The target is sporulation protein YqfC from Clostridiaceae.

Target sequence: MANKFDIPREAIEKIPKITIIGDEELTIENHGGILSFTDNEIRVKTCLGKMILKGRNFEIAYLSETTITVSGVFISFNLERRGDVDE

Starting nanobody, numbered sequentially along the chain: DVQLVESGGGLVNPGGSLRLSCAASGRNFRYKDYGWFRQAPGKEREFVVAIYFDGRTHDAVSLEGRFTISRDNAKNTVYLQINSLRPEDTAVYYCASRPIDVELRVSEPENFDYWGQGTLVTVSS

This is the structural model for those sequences.
């Protein structure tokens, strides 16, 4: 029987859920942390890669270990997929 | 748009302690990194200590832990506690802020967007 030390520590990371309300509010659930944050660009780590949000007057309305909500004028987002660079 | 105003500088005796304050204005105080730098007469501006938005700190190794940064998100204020003051600590102390960016070092002054006017600390010889 495997004990605690034999069970792989790698988490089964939950897939990020992104909710956009109009063009003024965006929530990411199951994020892996903020990589950068300015008034017009936010970069967030996820298990799928980096989420890049572009806009104006960004404010973090809520931040926890798993959830971030951003308000402001939302213009665009990109997902930079990770883990495929050697393909 | 951030304004930073330092206070608390002055003349102190060697071995004493001093607490500097940095009042910050502008949006997103809780989600910025802050640093303290100093510039002694005739010297380059020098990194002292920084605090990240999540509370982690990074201090200059050469200062041997005599400088402690803290932040109070309710008061939008950053503090620098200076202990065991020495004459070589005489300098103008600057508060600075920067956006969060994990790829940029907090020890480099060019990574900071906004700076206070500075507050003079003089340690008598």
């Amino acid at each position: 029987m495997a004990n605690k030390f034999d069970i792989p520590r790698e988490a089964i990371e939950k897939i990020p859920k992104i909710t956009i309300i109009g063009d003024e509010e965006l929530t990411i659930e199951n994020h892996g942390g903020i990589l950068s944050f300015t008034d017009n660009e936010i970069r967030v780590k996820t298990c799928l890669g980096k989420m890049i949000l572009k806009g104006r007057n960004f404010e973090i309305a809520y931040l926890s270990e798993t959830t971030i909500t951003v308000s402001g004028v939302f213009i665009s987002f990109n997902l930079e997929r990770r883990g495929d660079v050697d393909e | 748009d951030v304004q930073l105003v330092e206070s608390g500088g002055g003349l102190v005796n060697p071995g004493g302690s001093l607490r500097l304050s940095c009042a910050a204005s502008g949006r997103n105080f809780r989600y910025k990194d802050y640093g303290w730098f100093r510039q002694a007469p005739g010297k380059e501006r020098e990194f002292v200590v920084a605090i990240y938005f999540d509370g982690r700190t990074h201090d200059a190794v050469s200062l041997e832990g005599r400088f402690t940064i803290s932040r109070d998100n309710a008061k939008n204020t950053v503090y620098l506690q200076i202990n065991s003051l020495r004459p070589e600590d005489t300098a103008v102390y600057y508060c600075a802020s920067r956006p969060i960016d994990v790829e940029l070092r907090v020890s480099e002054p060019e990574n900071f967007d906004y700076w206070g006017q500075g507050t003079l600390v003089t340690v008598s010889s």

All structures and outcomes here reflect a computational prediction of the interface, and none comes from an experiment.

Trial 1 makes two CDR3 changes, I100V and V102I. In the starting design, our baseline, binder I100 packs against target S36 and F37 and forms a backbone hydrogen bond with F37. Binder V102 both packs against and backbone-bonds to target L35. The variant is predicted to bind more weakly. No reliable pose emerges, so these conservative swaps may disturb a close fit along the target's strand.

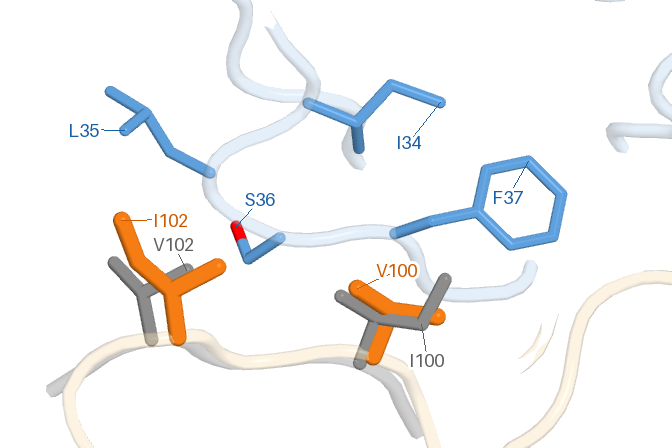
I100V and V102I beside target I34 through F37, with old side chains gray, new ones orange and the target blue. Each close-up shows one of several predicted models, with close polar atoms joined by dashes; the text follows the consensus of the predictions, so the two can differ.

Trial 2 combines Y31F with V102E. Binder Y31, in CDR1, rests on target F37, I60 and L63, while V102 sits against target L35. The calculation disfavors the pair, and the binding mode is uncertain. A charge beside leucine is a plausible cost, though the lost tyrosine hydroxyl could also matter.

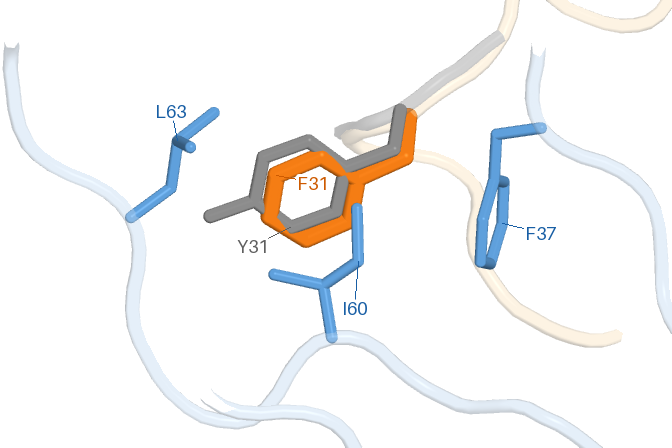
Y31F with target F37, I60 and L63.

Trial 3 tests R27G in CDR1. The arginine forms a salt bridge with target E59, packs against N57 and E59, and hydrogen-bonds to the N57 backbone. The predicted effect is strongly negative, with no dependable pose. Glycine cannot supply those side-chain interactions and probably loosens the loop too.

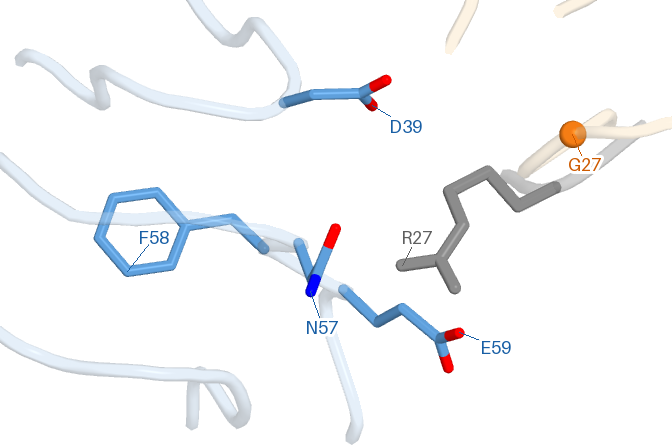
R27G laid onto the earlier design's pose, with target D39, N57, F58 and E59.

Trial 4 introduces I100H and V102Y, replacing the two aliphatic residues that lie along target L35 to F37. This is expected to be a much weaker binder. It cannot be placed with confidence, perhaps because one or both rings interfere with the close backbone pairing.

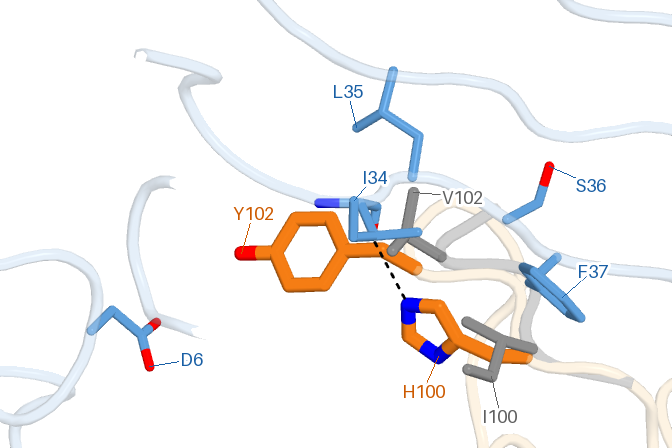
I100H and V102Y with target D6 and I34 through F37.

Trial 5 pairs P99G with V102W. In CDR3, binder P99 contacts target T38, and V102 contacts target L35. The calculation strongly disfavors the variant and finds no convincing pose. Glycine adds flexibility and tryptophan adds considerable bulk, either of which could unsettle the loop.

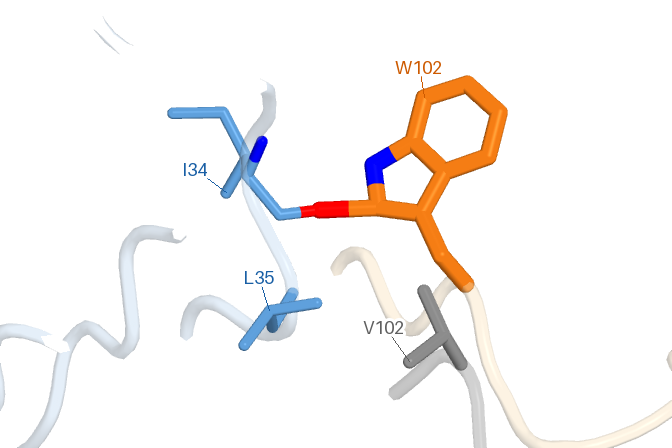
V102W with target I34 and L35.

Trial 6 applies Y31F and P99T to the binder residues facing the target's F37/I60/L63 patch and T38, respectively. Predicted binding is weaker. Both new side chains keep the old partners, so the contacts do not explain the decline.

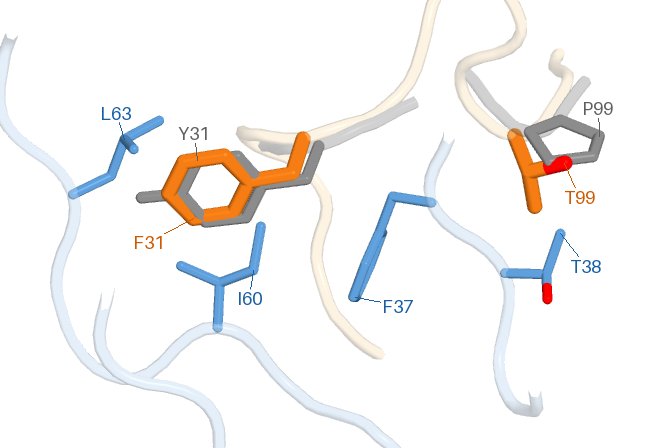
Y31F and P99T with target F37, T38, I60 and L63.

Trial 7 takes Y31F, at that same hydrophobic patch, together with V102M, where valine meets target L35. The predicted effect is negative. Binder F31 still touches target I60 and L63 but loses F37, while M102 keeps both the packing and the backbone bond to L35. Reduced coverage of the patch may contribute, although the two changes cannot be separated here.

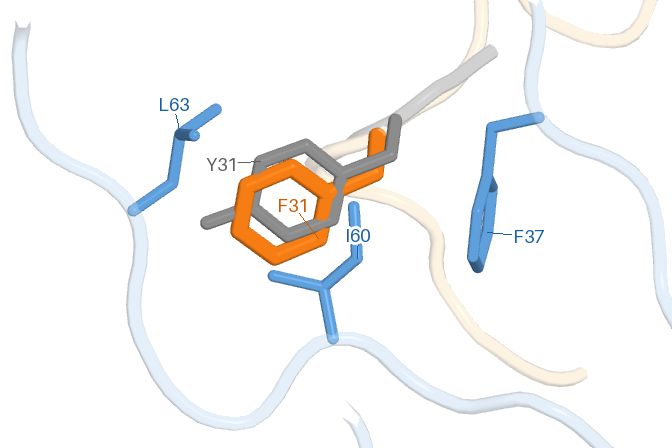
Y31F with target F37, I60 and L63.

Trial 8 is V102P alone, at the valine that backbone-bonds to target L35. The design is predicted to bind far more weakly, and its pose is unresolved. Proline lacks an amide hydrogen and restricts the backbone, which likely makes it a poor partner for a strand.

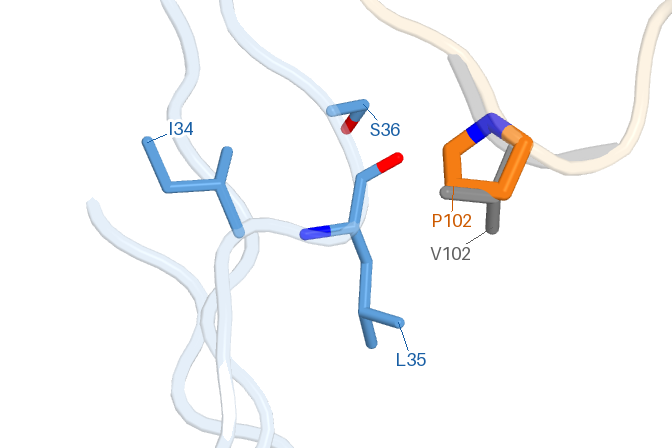
V102P laid onto the earlier design's pose, with target I34, L35 and S36.

Trial 9 combines Y31Q and P99N, replacing the tyrosine on target F37, I60 and L63 and the proline on T38. This is expected to be a stronger binder, and it becomes the baseline. Binder Q31 keeps target F37 and I60, gives up L63, and hydrogen-bonds to the backbones of F58 and I60. N99 still touches target T38.

Elsewhere, binder F53 in CDR2 now packs against target I34 and L63. Binder R27 loses its bond to target N57, and binder N28 loses its F37 contact and its bond to F58. Removing the large ring may let the loops settle differently, but neither change can claim the gain alone.

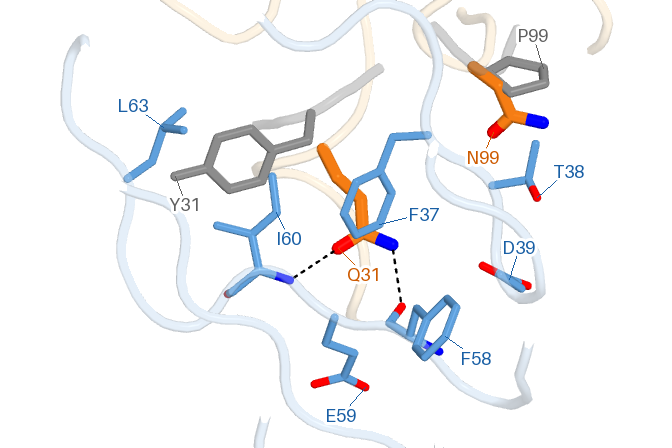
Y31Q and P99N with target F37, T38, D39, F58, E59, I60 and L63.

Trial 10 makes the change F53R at the ring now resting on target I34 and L63. The predicted effect is large and negative. No trustworthy pose remains, consistent with a charged side chain suiting these two hydrophobic partners poorly.

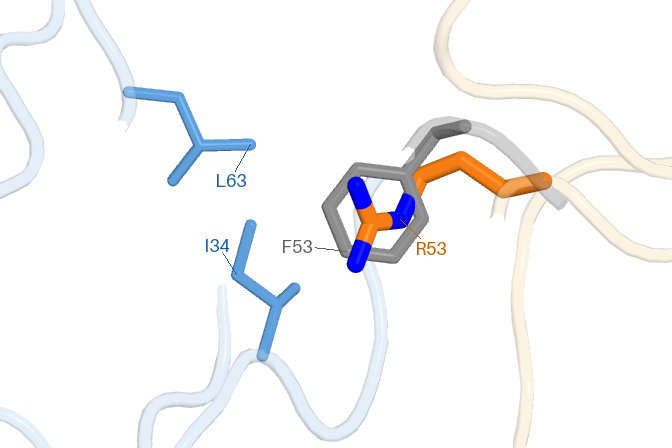
F53R with target I34 and L63.

Trial 11 couples F53M with D101Q. Binder F53 covers target I34 and L63, and D101 in CDR3 touches target S36. Binding is predicted to be much weaker, with no clear docking arrangement. Flexible methionine may be an inadequate substitute for a flat ring, though losing the aspartate could contribute.

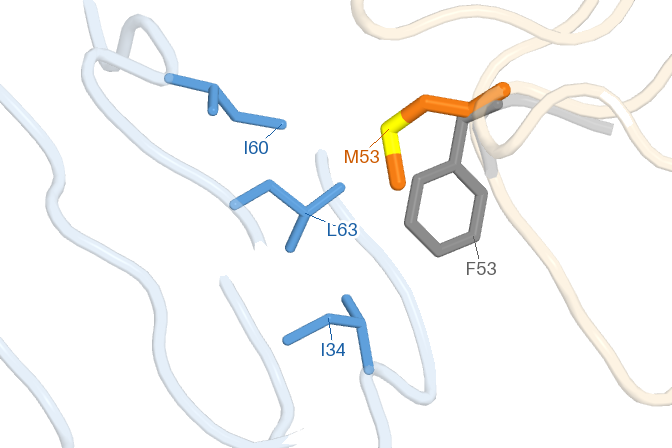
F53M with target I34, I60 and L63.

Trial 12 tries N99Q and V102Y, at the binder residues contacting target T38 and L35. The calculation heavily disfavors them, and the pose is uncertain. This echoes the earlier aromatics at 102, although each of those also came with a second change.

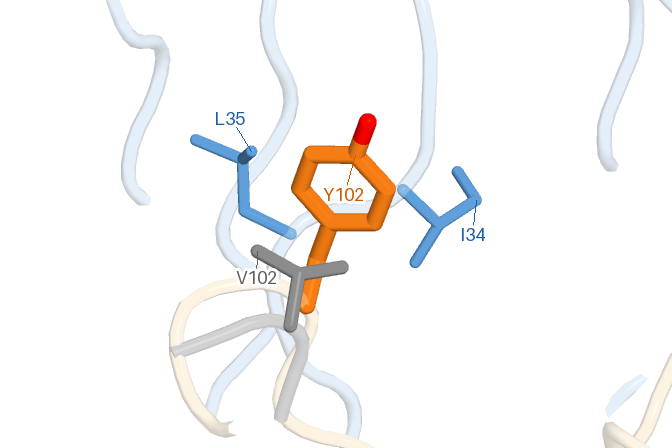
V102Y with target I34 and L35.

Trial 13 brings in D101S and V102Q, where the old residues touch target S36 and L35, respectively. A weaker binder is expected. Binder S101 leaves target S36 and only grazes L35, while Q102 preserves the backbone bond and packing with L35. The lost contact, or a polar group beside leucine, could be responsible.

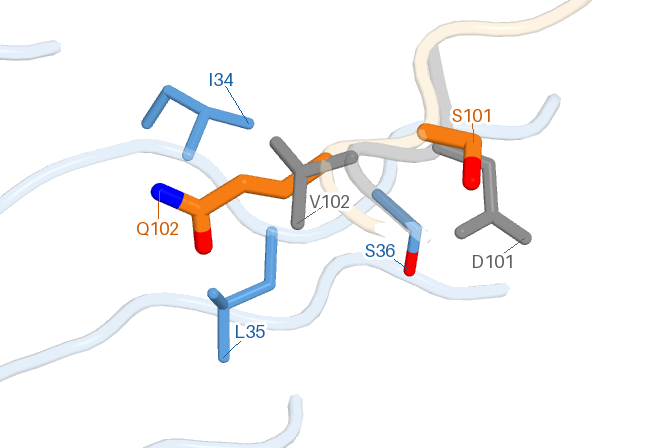
V102Q and D101S with target I34, L35 and S36.

Trial 14 combines Q31A and I100F. Binder Q31 packs on target F37 and I60 and bonds to the F58 and I60 backbones, while I100 lies against S36 and F37. Predicted binding is essentially unchanged, so the baseline stays. A31 keeps the packing without the hydrogen bonds. F100 packs on target I34, L35 and S36 and retains the F37 backbone bond.

Binder R27 regains its packing and bond with target N57, and N28 its bond to F58. These gains may offset the losses, suggesting that the glutamine's bonds are replaceable and that position 100 can accept a ring.

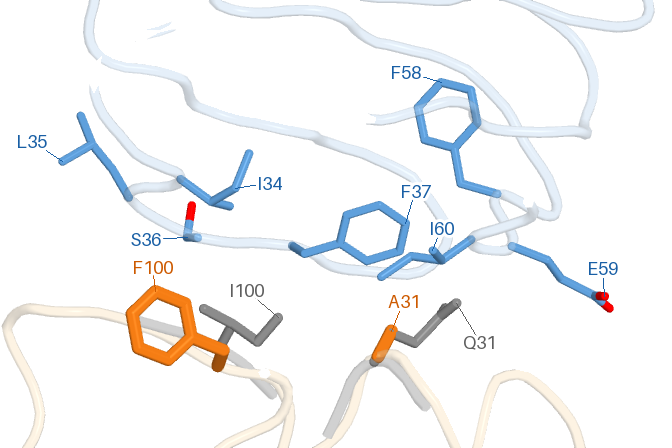
I100F and Q31A with target I34 through F37 and F58 through I60.

Trial 15 tests V102M by itself, at the contact with target L35. The variant is predicted to bind more weakly. Methionine keeps the same backbone bond and packing partner, so the contacts offer no explanation. Compact, β-branched valine may simply hold a strand-like shape better.

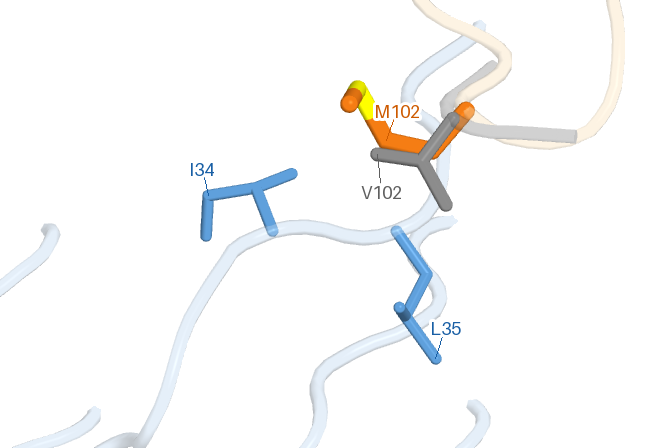
V102M with target I34 and L35.

Trial 16 introduces F53Y and D101Y, at the binder positions facing target I34 and L63, and target S36, respectively. The calculation disfavors this combination. Y53 keeps both partners and adds a hydrogen bond to the I34 backbone, and Y101 still touches S36. The cause is unclear, but an extra hydrogen bond evidently does not guarantee a better prediction.

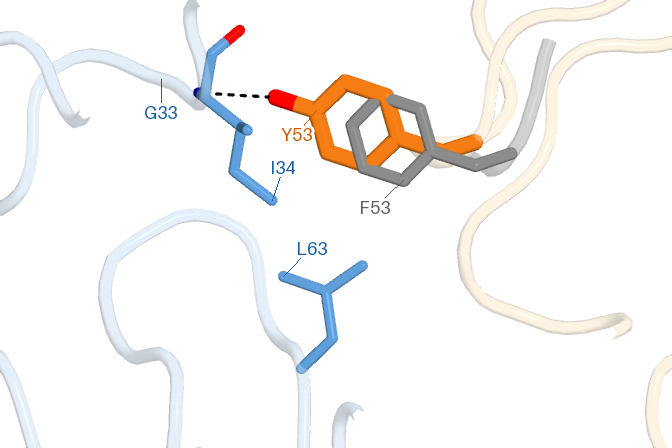
F53Y with target G33, I34 and L63.

Trial 17 pairs R27N with Q31E. Binder R27 forms the salt bridge to target E59, and Q31 packs on F37 and I60 while bonding to the F58 and I60 backbones. The predicted effect is sharply negative, and no reliable pose is found. The pair removes a positive charge and adds a negative one near target E59, which is probably unfavorable.

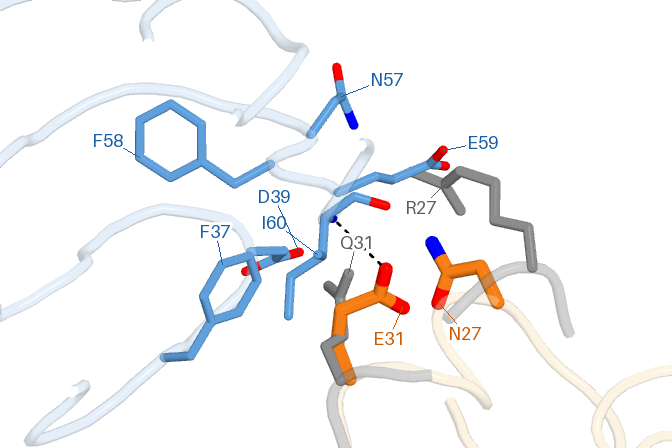
Q31E and R27N with target F37, D39 and N57 through I60.

Trial 18 applies R27G and R30L in CDR1. Binder R27 pairs with target E59, whereas R30 only brushes target I60 through L63. This is expected to be a weaker binder. Neither replacement holds a consistent contact, and binder Q31 loses its bond to target F58. As in trial 3, the missing salt bridge is a likely cost.

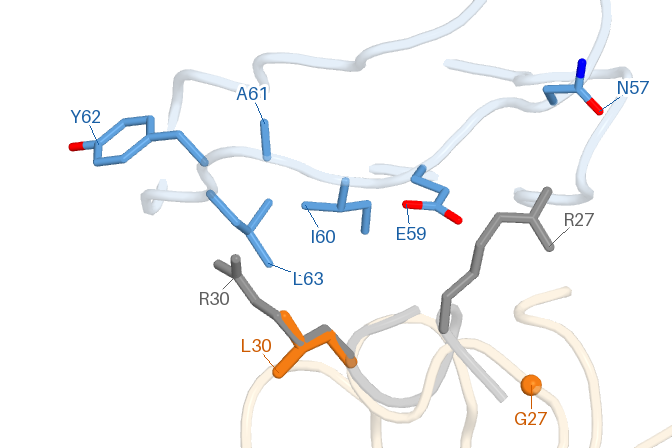
R30L and R27G with target N57 and E59 through L63.

Trial 19 is Q31I, replacing the glutamine that packs on target F37 and I60 and bonds to the F58 and I60 backbones. The calculation favors it, and it becomes the baseline. Isoleucine gives up those bonds but touches target F37, I60 and L63 together. Binder R27 gains a salt bridge to target D39 and regains its N57 backbone bond, while N28 bonds to the F58 backbone again. Tyrosine reached the same three residues, so isoleucine's advantage may lie in covering them with less bulk, letting the neighboring loops fit better.

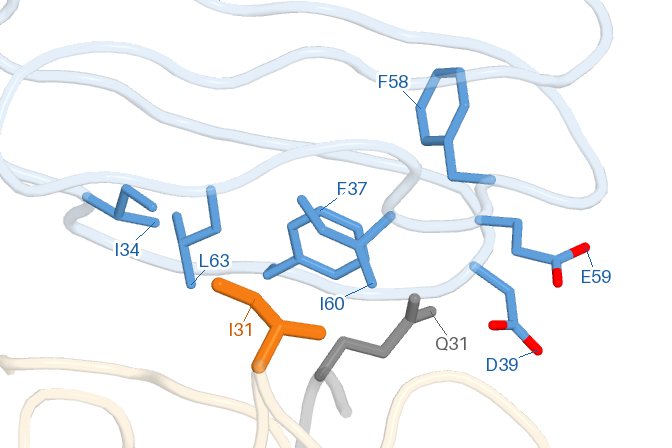
Q31I with target I34, F37, D39, F58, E59, I60 and L63.

The best design overall carries Y31I and P99N relative to the start. It is predicted to bind much more tightly, with moderate confidence in the modelled interface.

Final sequence: DVQLVESGGGLVNPGGSLRLSCAASGRNFRIKDYGWFRQAPGKEREFVVAIYFDGRTHDAVSLEGRFTISRDNAKNTVYLQINSLRPEDTAVYYCASRNIDVELRVSEPENFDYWGQGTLVTVSS

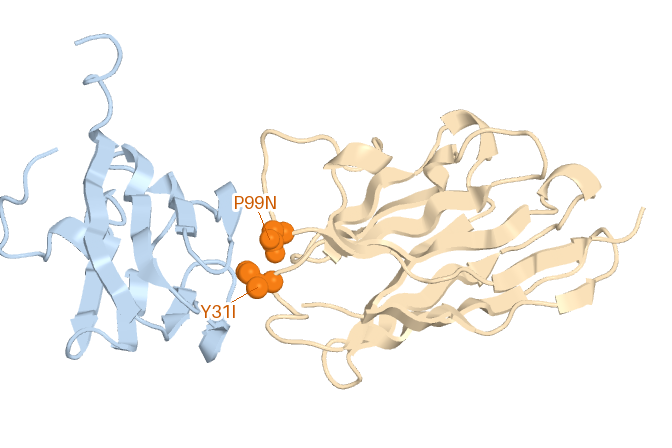
The final complex, with the target pale blue, the binder pale orange and side chains that differ from the start as orange spheres.

For this target, the predictions favor a hydrophobic center with polar contacts beside it. Binder position 31 does best with isoleucine on target F37, I60 and L63, and position 53 with phenylalanine on I34 and L63. Arginine at 27 pairs with target D39 and E59, while binder N28 and R30 hydrogen-bond to the target backbone at F58, I60 and A61.

In CDR3, the predictions favor keeping the backbone bonds from binder 100 and 102 to target F37 and L35. Valine is preferred at 102, while 100 takes isoleucine and possibly phenylalanine. Asparagine at 99 sits against target T38, though its own contribution was never isolated. The clearest things to avoid are removing R27, putting arginine at 53, and placing proline or methionine at 102. Aromatics at 102 and glutamate at 31 also look unfavorable, but were tested only alongside other changes.